Researcher: The target is a molecular chaperone from Enterobacteriaceae.

Target sequence: MKRLTGMVLMCGLLAGAQCQAFMLGGLRAVYSQEAKAIEVPVFSGRSDKTYLIKATLLKDPESRTVVHNFLISPPLFRLEPGQRNNLRISLIDPQGLPVDRESVFYLDVTGIPSSNPLARGNHDGFSNGSVSFGTGNRIKFFYRPRGIPAPTAETYRQLTFSRIPGGVEVSNPTPYNMTLTTDLVDKRKVRKMIMVPPFGRERLPQVGATSRNTLTWYAIDDNADVQSGKAAIR

Starting minibinder: EEEEFPKIFLAIGSNRLIEVESKNPEILKKLEEFKKERKKVLKKGGGEEELAKKGKDLINYLEKQKKKDDVNIYFYDRFV

Predicted starting complex, target first:
Amino acid sequence: MKRLTGMVLMCGLLAGAQCQAFMLGGLRAVYSQEAKAIEVPVFSGRSDKTYLIKATLLKDPESRTVVHNFLISPPLFRLEPGQRNNLRISLIDPQGLPVDRESVFYLDVTGIPSSNPLARGNHDGFSNGSVSFGTGNRIKFFYRPRGIPAPTAETYRQLTFSRIPGGVEVSNPTPYNMTLTTDLVDKRKVRKMIMVPPFGRERLPQVGATSRNTLTWYAIDDNADVQSGKAAIR
Amino acid sequence: EEEEFPKIFLAIGSNRLIEVESKNPEILKKLEEFKKERKKVLKKGGGEEELAKKGKDLINYLEKQKKKDDVNIYFYDRFV
């Protein structure tokens, strides 16, 4: 039989070189309007470098547009090797946030090693034409207005799937953003899930016409565990 | 309905969701043990560094088993 002892020994020989970046405590954050604040852990390994950490809440995954509805404390701090620190995020202004559906934003946490000249200077990373030597962690941040509770297993079962010309469409009749894949999608070609906005519809990526009458769907819950079920293709 | 491999998803660290397909009961047991440990860490707080090391070790183990045709692994990251 195959032995795990050999793998552990090999990993041990490489561990020092591979524990190099800070991490967040989860793959997503959920903010209920009822909460005074939430905390997002940031931690590093005992063999990592010291980091200067900057945390920002962004409107889109590709933009630098800052969301002003929330306060992040602290927005900038040093993270020592083996240290764990919390980002405290609190709602300061709900204006402009929909009240009938979940919103999605992007928590961007960037770390620059403290030995990096940009981290030691008073120039905001602009020195001789280089603006970023850091590493980043970016996760989805979901805001749920008052009256929209945590989803249950039944919530995910409300997803429906329909044939459309040349493919399959998923419909999300819920107030939640639904991040999902199915067993129709060739994961060797598409290595991300899709997100269907509240009350929205999306074509399943890289799924053509099919003779199948059912599928299995897989959806990400608040803890980044996966819910699953079978559905008819209407 | 040709898929015979159980599909297991695991969240590892802040930027990795993996999908694992295997019928090997020892592999499935290791996946479940990791999920249980992760649940404890999420509930209590603390122990994130140790969980991250276990997650890295688990990935290394699965990659070795992949070479033996005992498991399929798919990586999802970002924006899950």
């Amino acid at each position: 039989m195959k032995r795990l002892t050999g793998m552990v020994l090999m990993c041990g020989l490489l561990a020092g070189a591979q524990c190099q970046a800070f991490m967040l405590g989860g793959l997503r954050a959920v903010y209920s309007q009822e909460a005074k604040a939430i905390e997002v852990p940031v931690f590093s390994g005992r063999s990592d470098k010291t980091y200067l950490i900057k945390a920002t809440l962004l409107k889109d995954p590709e933009s630098r547009t800052v969301v002003h509805n929330f306060l992040i404390s602290p927005p900038l701090f040093r993270l020592e090797p083996g240290q764990r620190n919390n980002l405290r995020i609190s709602l300061i202004d709900p204006q402009g946030l929909p009240v009938d559906r979940e919103s999605v934003f992007y928590l961007d946490v960037t770390g620059i090693p403290s030995s990096n000249p940009l981290a030691r200077g008073n120039h905001d990373g602009f020195s001789n034409g280089s603006v970023s030597f850091g590493t980043g962690n970016r996760i989805k941040f979901f805001y749920r207005p008052r009256g929209i509770p945590a989803p249950t297993a039944e919530t995910y079962r409300q997803l429906t799937f329909s044939r459309i010309p040349g493919g399959v469409e998923v419909s999300n009749p819920t107030p939640y953003n639904m991040t999902l894949t199915t067993d129709l999608v060739d994961k060797r070609k598409v290595r991300k899930m899709i997100m269907v906005p509240p009350f929205g519809r999306e074509r399943l990526p890289q799924v053509g016409a099919t003779s199948r009458n059912t599928l299995t769907w897989y959806a990400i819950d608040d803890n980044a565990d996966v819910q699953s079920g079978k559905a008819a293709i209407r | 309905e040709e898929e015979e491999f159980p599909k297991i998803f695991l969240a590892i660290g802040s930027n990795r969701l993996i999908e694992v397909e295997s019928k090997n009961p020892e592999i499935l047991k290791k996946l479940e043990e990791f999920k249980k440990e992760r649940k404890k860490v999420l509930k209590k707080g603390g122990g994130e560094e140790e969980l991250a090391k276990k997650g890295k070790d688990l990935i290394n183990y699965l990659e070795k088993q992949k070479k033996k045709d005992d498991v399929n692994i798919y990586f999802y990251d970002r924006f899950v």

Modeller: All structures and binding outcomes here are computed, not measured.

Researcher: What does the first trial, E1I+L17E+E49D+D70E, do to the binder?

Modeller: The modelled interface deteriorates sharply. Originally, L17 on binder strand 2 rests against target M193, and E49 on helix 2 forms a salt bridge with target R46. The variant cannot be placed reliably, so its contacts offer no explanation.

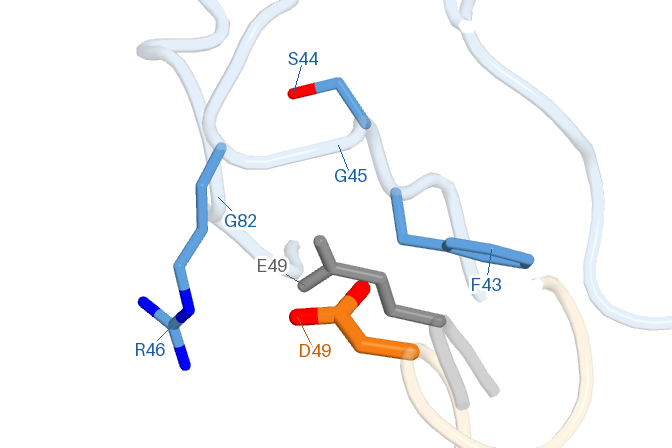
E49D, overlaid on the earlier pose near target F43, G45 and R46, with the old side chain gray, the new orange and target residues blue. These views use one predicted model apiece and draw its polar contacts as dashes; the text counts only contacts that most of the models share.

Researcher: And K68L+F75L, again from the start?

Modeller: Predicted affinity decreases. Binder position 68 stays off the target. On strand 3, F75 only grazes target R191, whereas L75 makes backbone hydrogen bonds with target K189 and R191. However, the binder shifts and its R38 loses target N223 and D225, which may outweigh that gain.

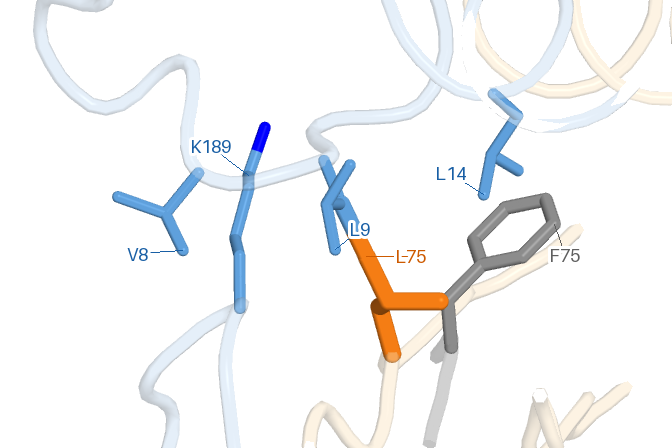
F75L near target L9, L14 and K189.

Researcher: What about K30V+V80L?

Modeller: It is less likely to bind, by the model. The binder's terminal V80 lies against target L27 and hydrogen-bonds through its backbone to target R28; L80 loses both. Binder position 30 makes no lasting contact, so V80L is the likelier cause.

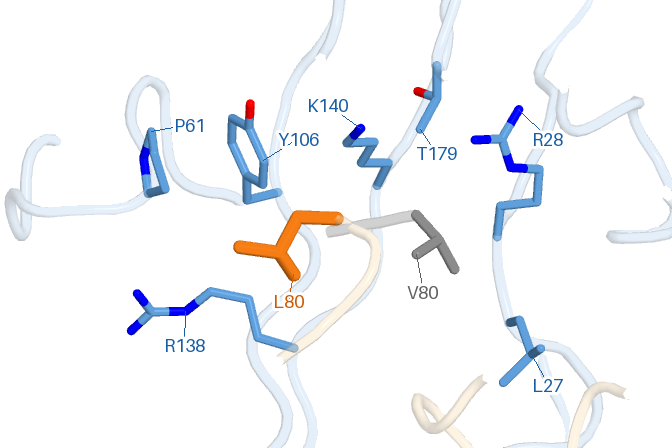
V80L among target L27, R28, K140 and T179.

Researcher: How does E19Q+L42M fare?

Modeller: The modelled interaction gets weaker. Faint contacts firm up: Q19 on binder strand 2 hydrogen-bonds to target R191, and M42 on helix 1 meets target G25. Binder E48 loses its packing against target R84, but the cause is unclear.

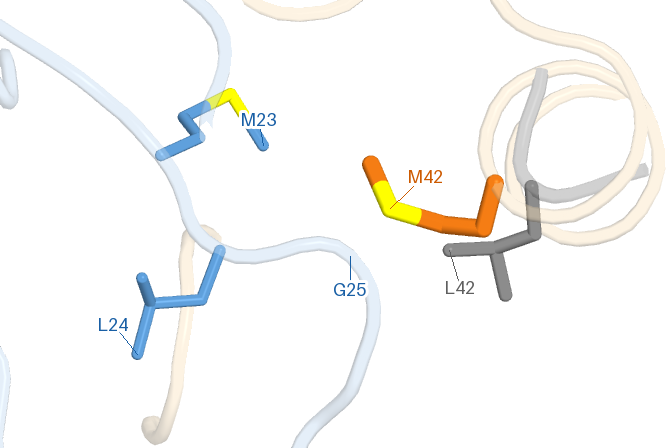
L42M near target M23, L24 and G25, with the old binder overlaid on the new pose.

Researcher: What comes of G13P+L42R?

Modeller: The modelled interface improves, making this the parent, the design that further swaps build on. Binder L42 only skims target N223, while the longer, polar arginine settles against it. Loop residue P13 has little contact, but nearby binder N15 takes over S14's hydrogen bond to target N137. Either swap could be responsible.

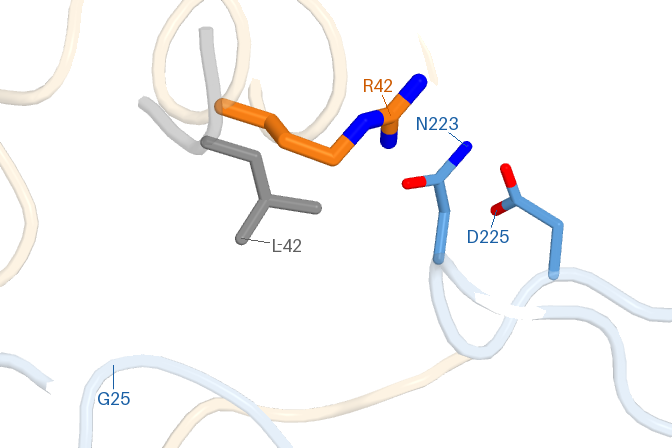
L42R beside target G25, N223 and D225.

Researcher: What does K56E+F75Y do to that parent?

Modeller: Predicted affinity is essentially unchanged, and the parent stays. Binder position 56 has no stable partner, and either aromatic ring at 75 merely brushes target R191.

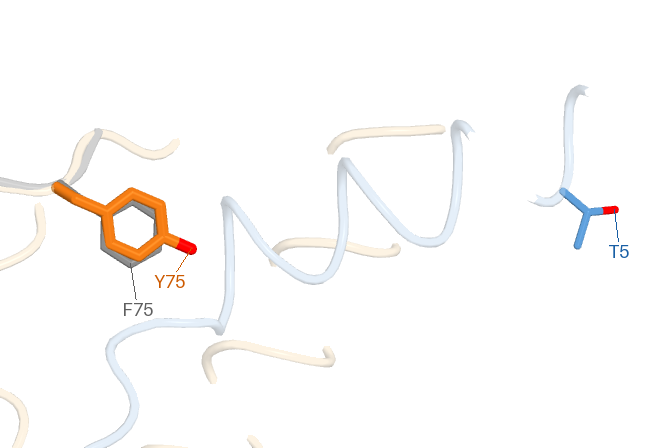
F75Y with target T5.

Researcher: And E48P+K66S, both on helix 2?

Modeller: This is expected to be a much weaker binder. Its E48 lies against target F43 and forms a salt bridge with target R84. Proline keeps the first contact but loses the second, and the pose moves, perhaps because proline also strains helices. Binder position 66 remains unengaged.

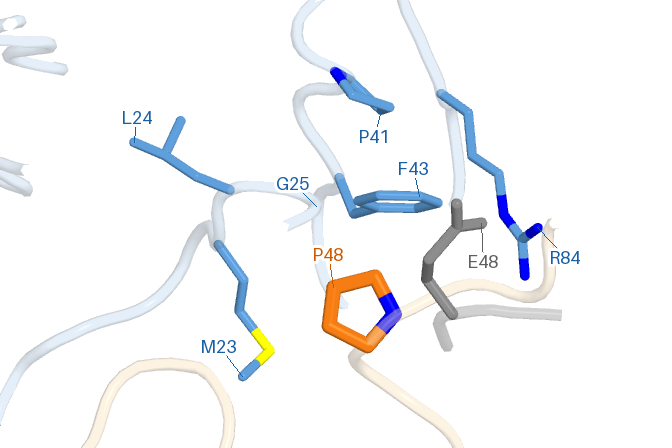
E48P near target M23, G25, F43 and R84.

Researcher: How about E49D+K66H+N72D+F75L?

Modeller: The modelled interface deteriorates. The binder's shorter D49 loses a hydrogen bond to the backbone of target R46. Binder H66 and L75 pick up the target's N-terminal stretch, including M7 and L9, while D72 stays free. No single swap can be blamed.

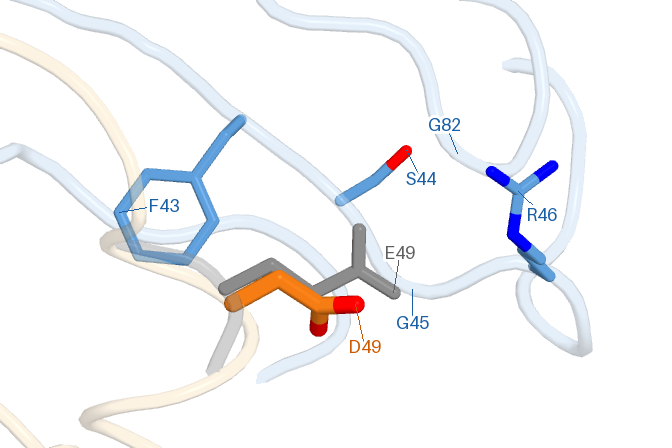
E49D beside target F43, G45 and R46.

Researcher: What happens with E2N+F9Q?

Modeller: Predicted affinity decreases. F9 on binder strand 1 spans target M193, Y218 and V226. Glutamine loses the methionine and the pose shifts, suggesting that this hydrophobic patch prefers a large nonpolar partner. Binder position 2 makes no lasting contact.

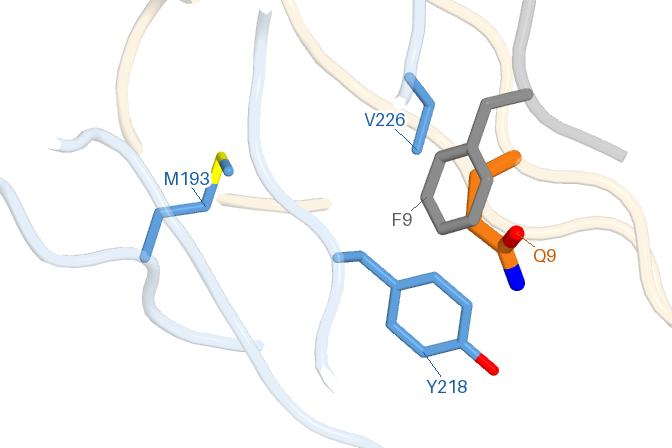
F9Q facing target M193, Y218 and V226.

Researcher: And E1L+F9L?

Modeller: The modelled interaction gets weaker. Binder position 1 stays free, and L9, although hydrophobic, also loses target M193. The ring's reach probably matters as well as its oiliness.

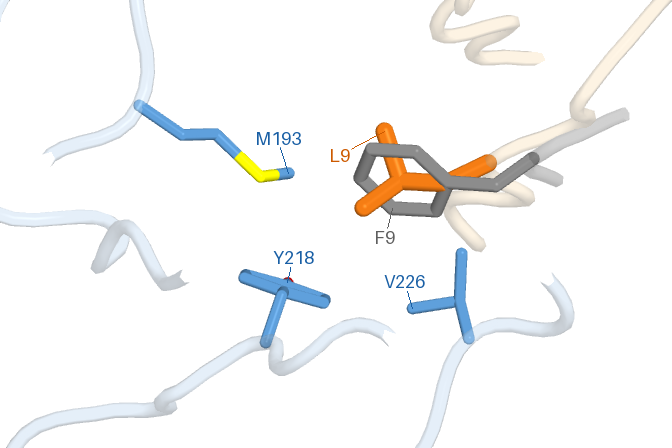
F9L facing target M193, Y218 and V226.

Researcher: What does L17Q+N72Y give?

Modeller: A design far less likely to bind, by the model. Binder Q17 leaves target M193 for I220 and the backbone of A224, while binder position 72 remains unengaged. The new hydrogen bond may be a poor substitute for leucine's nonpolar fit.

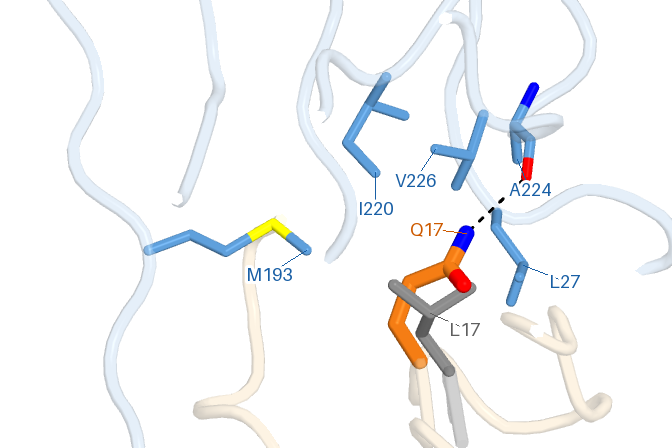
L17Q among target M193, I220 and A224.

Researcher: And L17Y+E48D?

Modeller: Predicted affinity decreases steeply. Binder Y17 keeps target M193 and adds I220, A224 and V226, but the pose moves, and binder D48 loses the salt bridge to target R84. Tyrosine may be too bulky, aspartate too short, or both.

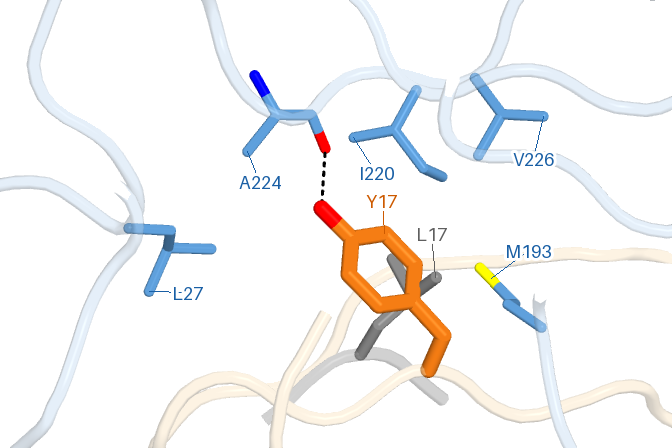
L17Y among target M193, I220, A224 and V226.

Researcher: How does S14G+E49D+K56E+K64E turn out?

Modeller: The modelled interaction gets stronger, and all four swaps enter the parent. Binder D49 trades target G45 and R46 for F43. Beside G14, binder N15 moves its hydrogen bond from target N137 to the backbone of R138. Binder E56 and E64 have little or no contact. Loop flexibility or added negative charge might help, but neither is isolated.

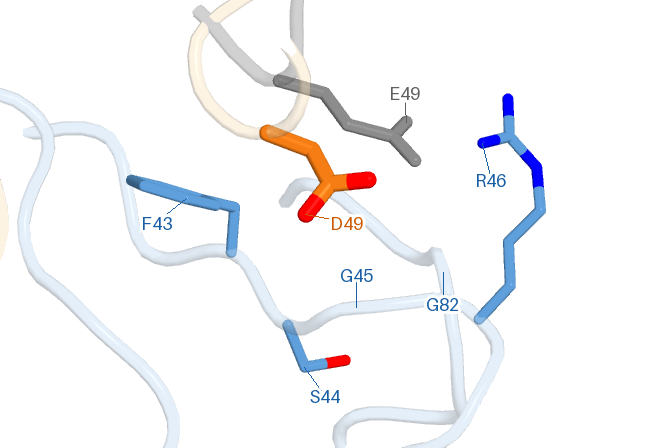
E49D near target F43, G45 and R46.

Researcher: From there, what about L17F+R42Q+D49Q+E50P?

Modeller: It is expected to be a weaker binder. Its F17 spreads beyond target M193 to L27, I220 and V226, and its Q49 adds target R84. Binder Q42 hydrogen-bonds to target N223 without arginine's packing, and the pose shifts. Bulk at binder position 17 or proline within helix 2 could also contribute.

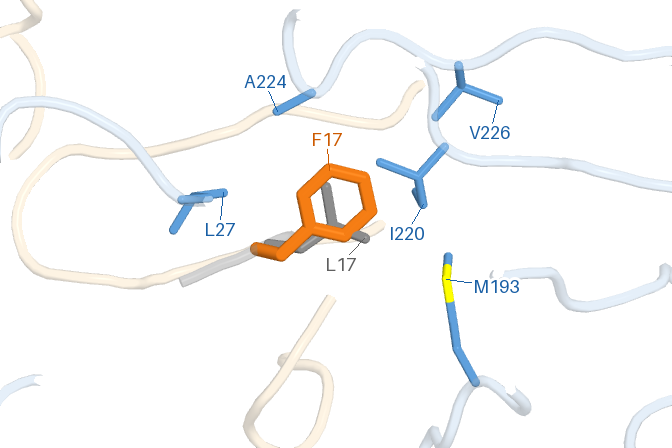
L17F among target L27, M193, I220 and V226.

Researcher: What follows from G14S+E48Y?

Modeller: The modelled interface deteriorates. Binder Y48 covers target G25, P41, F43 and R84 but gives up the salt bridge. With serine restored, binder N15 returns from target R138 to N137. Either change might account for the decline.

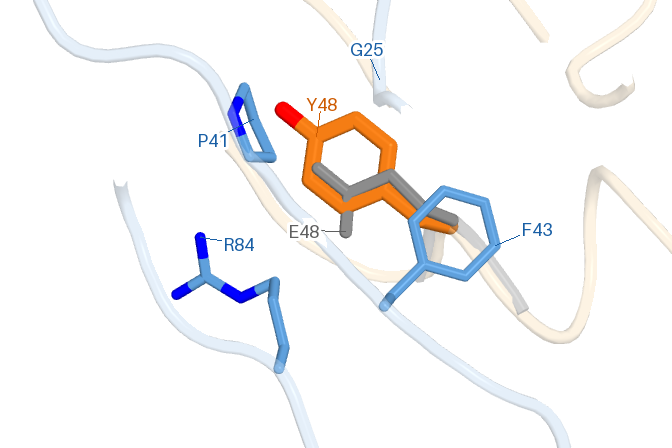
E48Y against target G25, P41, F43 and R84.

Researcher: And E48F+K66D?

Modeller: Predicted affinity holds about level, so the parent is kept. Binder F48 covers the same patch as tyrosine, while binder D66 gains a salt bridge with target K189. The lost bridge to target R84 thus seems replaceable, whether by ring packing or by the new charge pair.

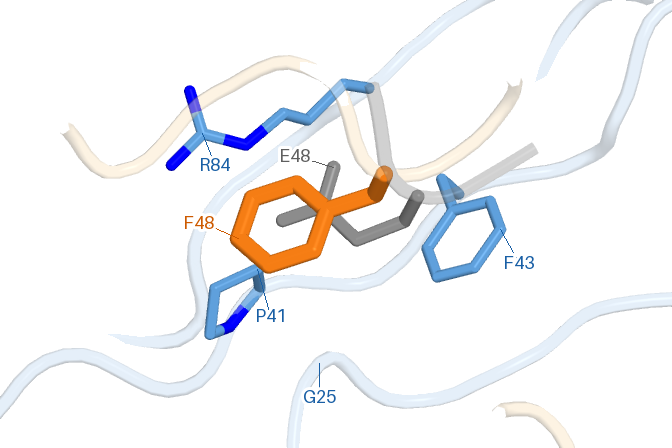
E48F against target G25, P41, F43 and R84.

Researcher: What about D49L+D77P?

Modeller: The modelled interaction is about as strong as before, and neither swap is kept. Binder L49 retains target F43 and adds G45. In the binder's end loop, P77 loses a backbone hydrogen bond with target R191. These effects may be small or may cancel.

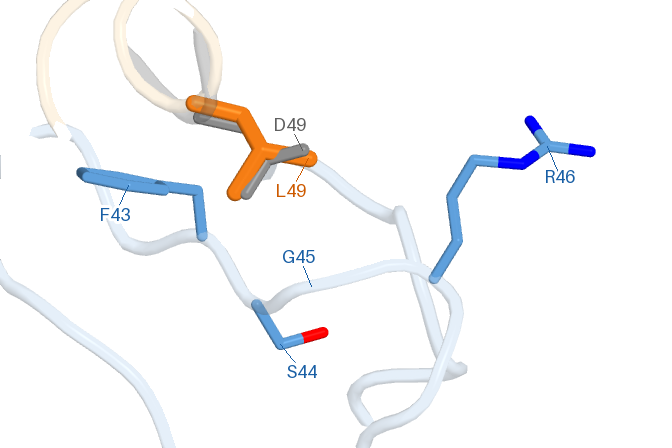
D49L beside target F43, G45 and R46.

Researcher: Which design comes out best overall?

Modeller: The one carrying G13P+S14G+L42R+E49D+K56E+K64E. Its interface is confidently modelled, and it is expected to be a stronger binder than the start.

Final sequence: EEEEFPKIFLAIPGNRLIEVESKNPEILKKLEEFKKERKKVRKKGGGEDELAKKGEDLINYLEEQKKKDDVNIYFYDRFV

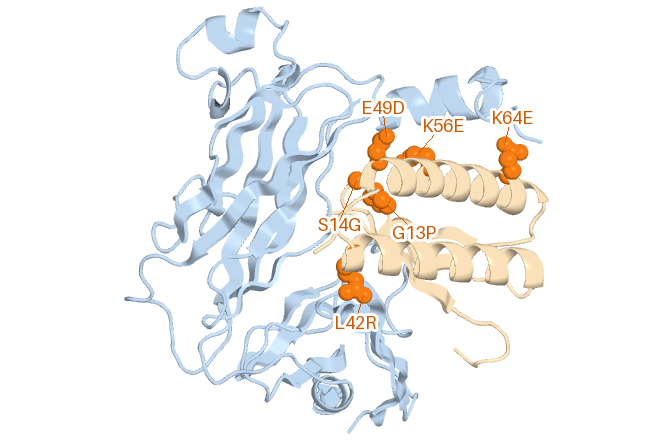
The final complex, with the target pale blue, the binder pale orange and side chains that differ from the start as orange spheres.

Researcher: So what does this target want from a binder?

Modeller: The predictions favor a hydrophobic strand face, with binder F9 across target M193, Y218 and V226, and binder L17 and Y76 also against that methionine. Around it they favor long charged side chains: binder R38 and R42 at target D225 and N223, and binder E48 at target F43 and R84, where phenylalanine may also serve. Valine suits binder position 80, whose backbone bonds to target R28, while position 49 appears more tolerant.

Since swaps always come in groups, the cautions are inferences. In the binder, the predictions argue against losing the ring at 9, polar or aromatic residues at 17, proline or aspartate at 48, and leucine at 80. Extra contacts alone do not reliably increase predicted affinity, especially when existing ones are displaced.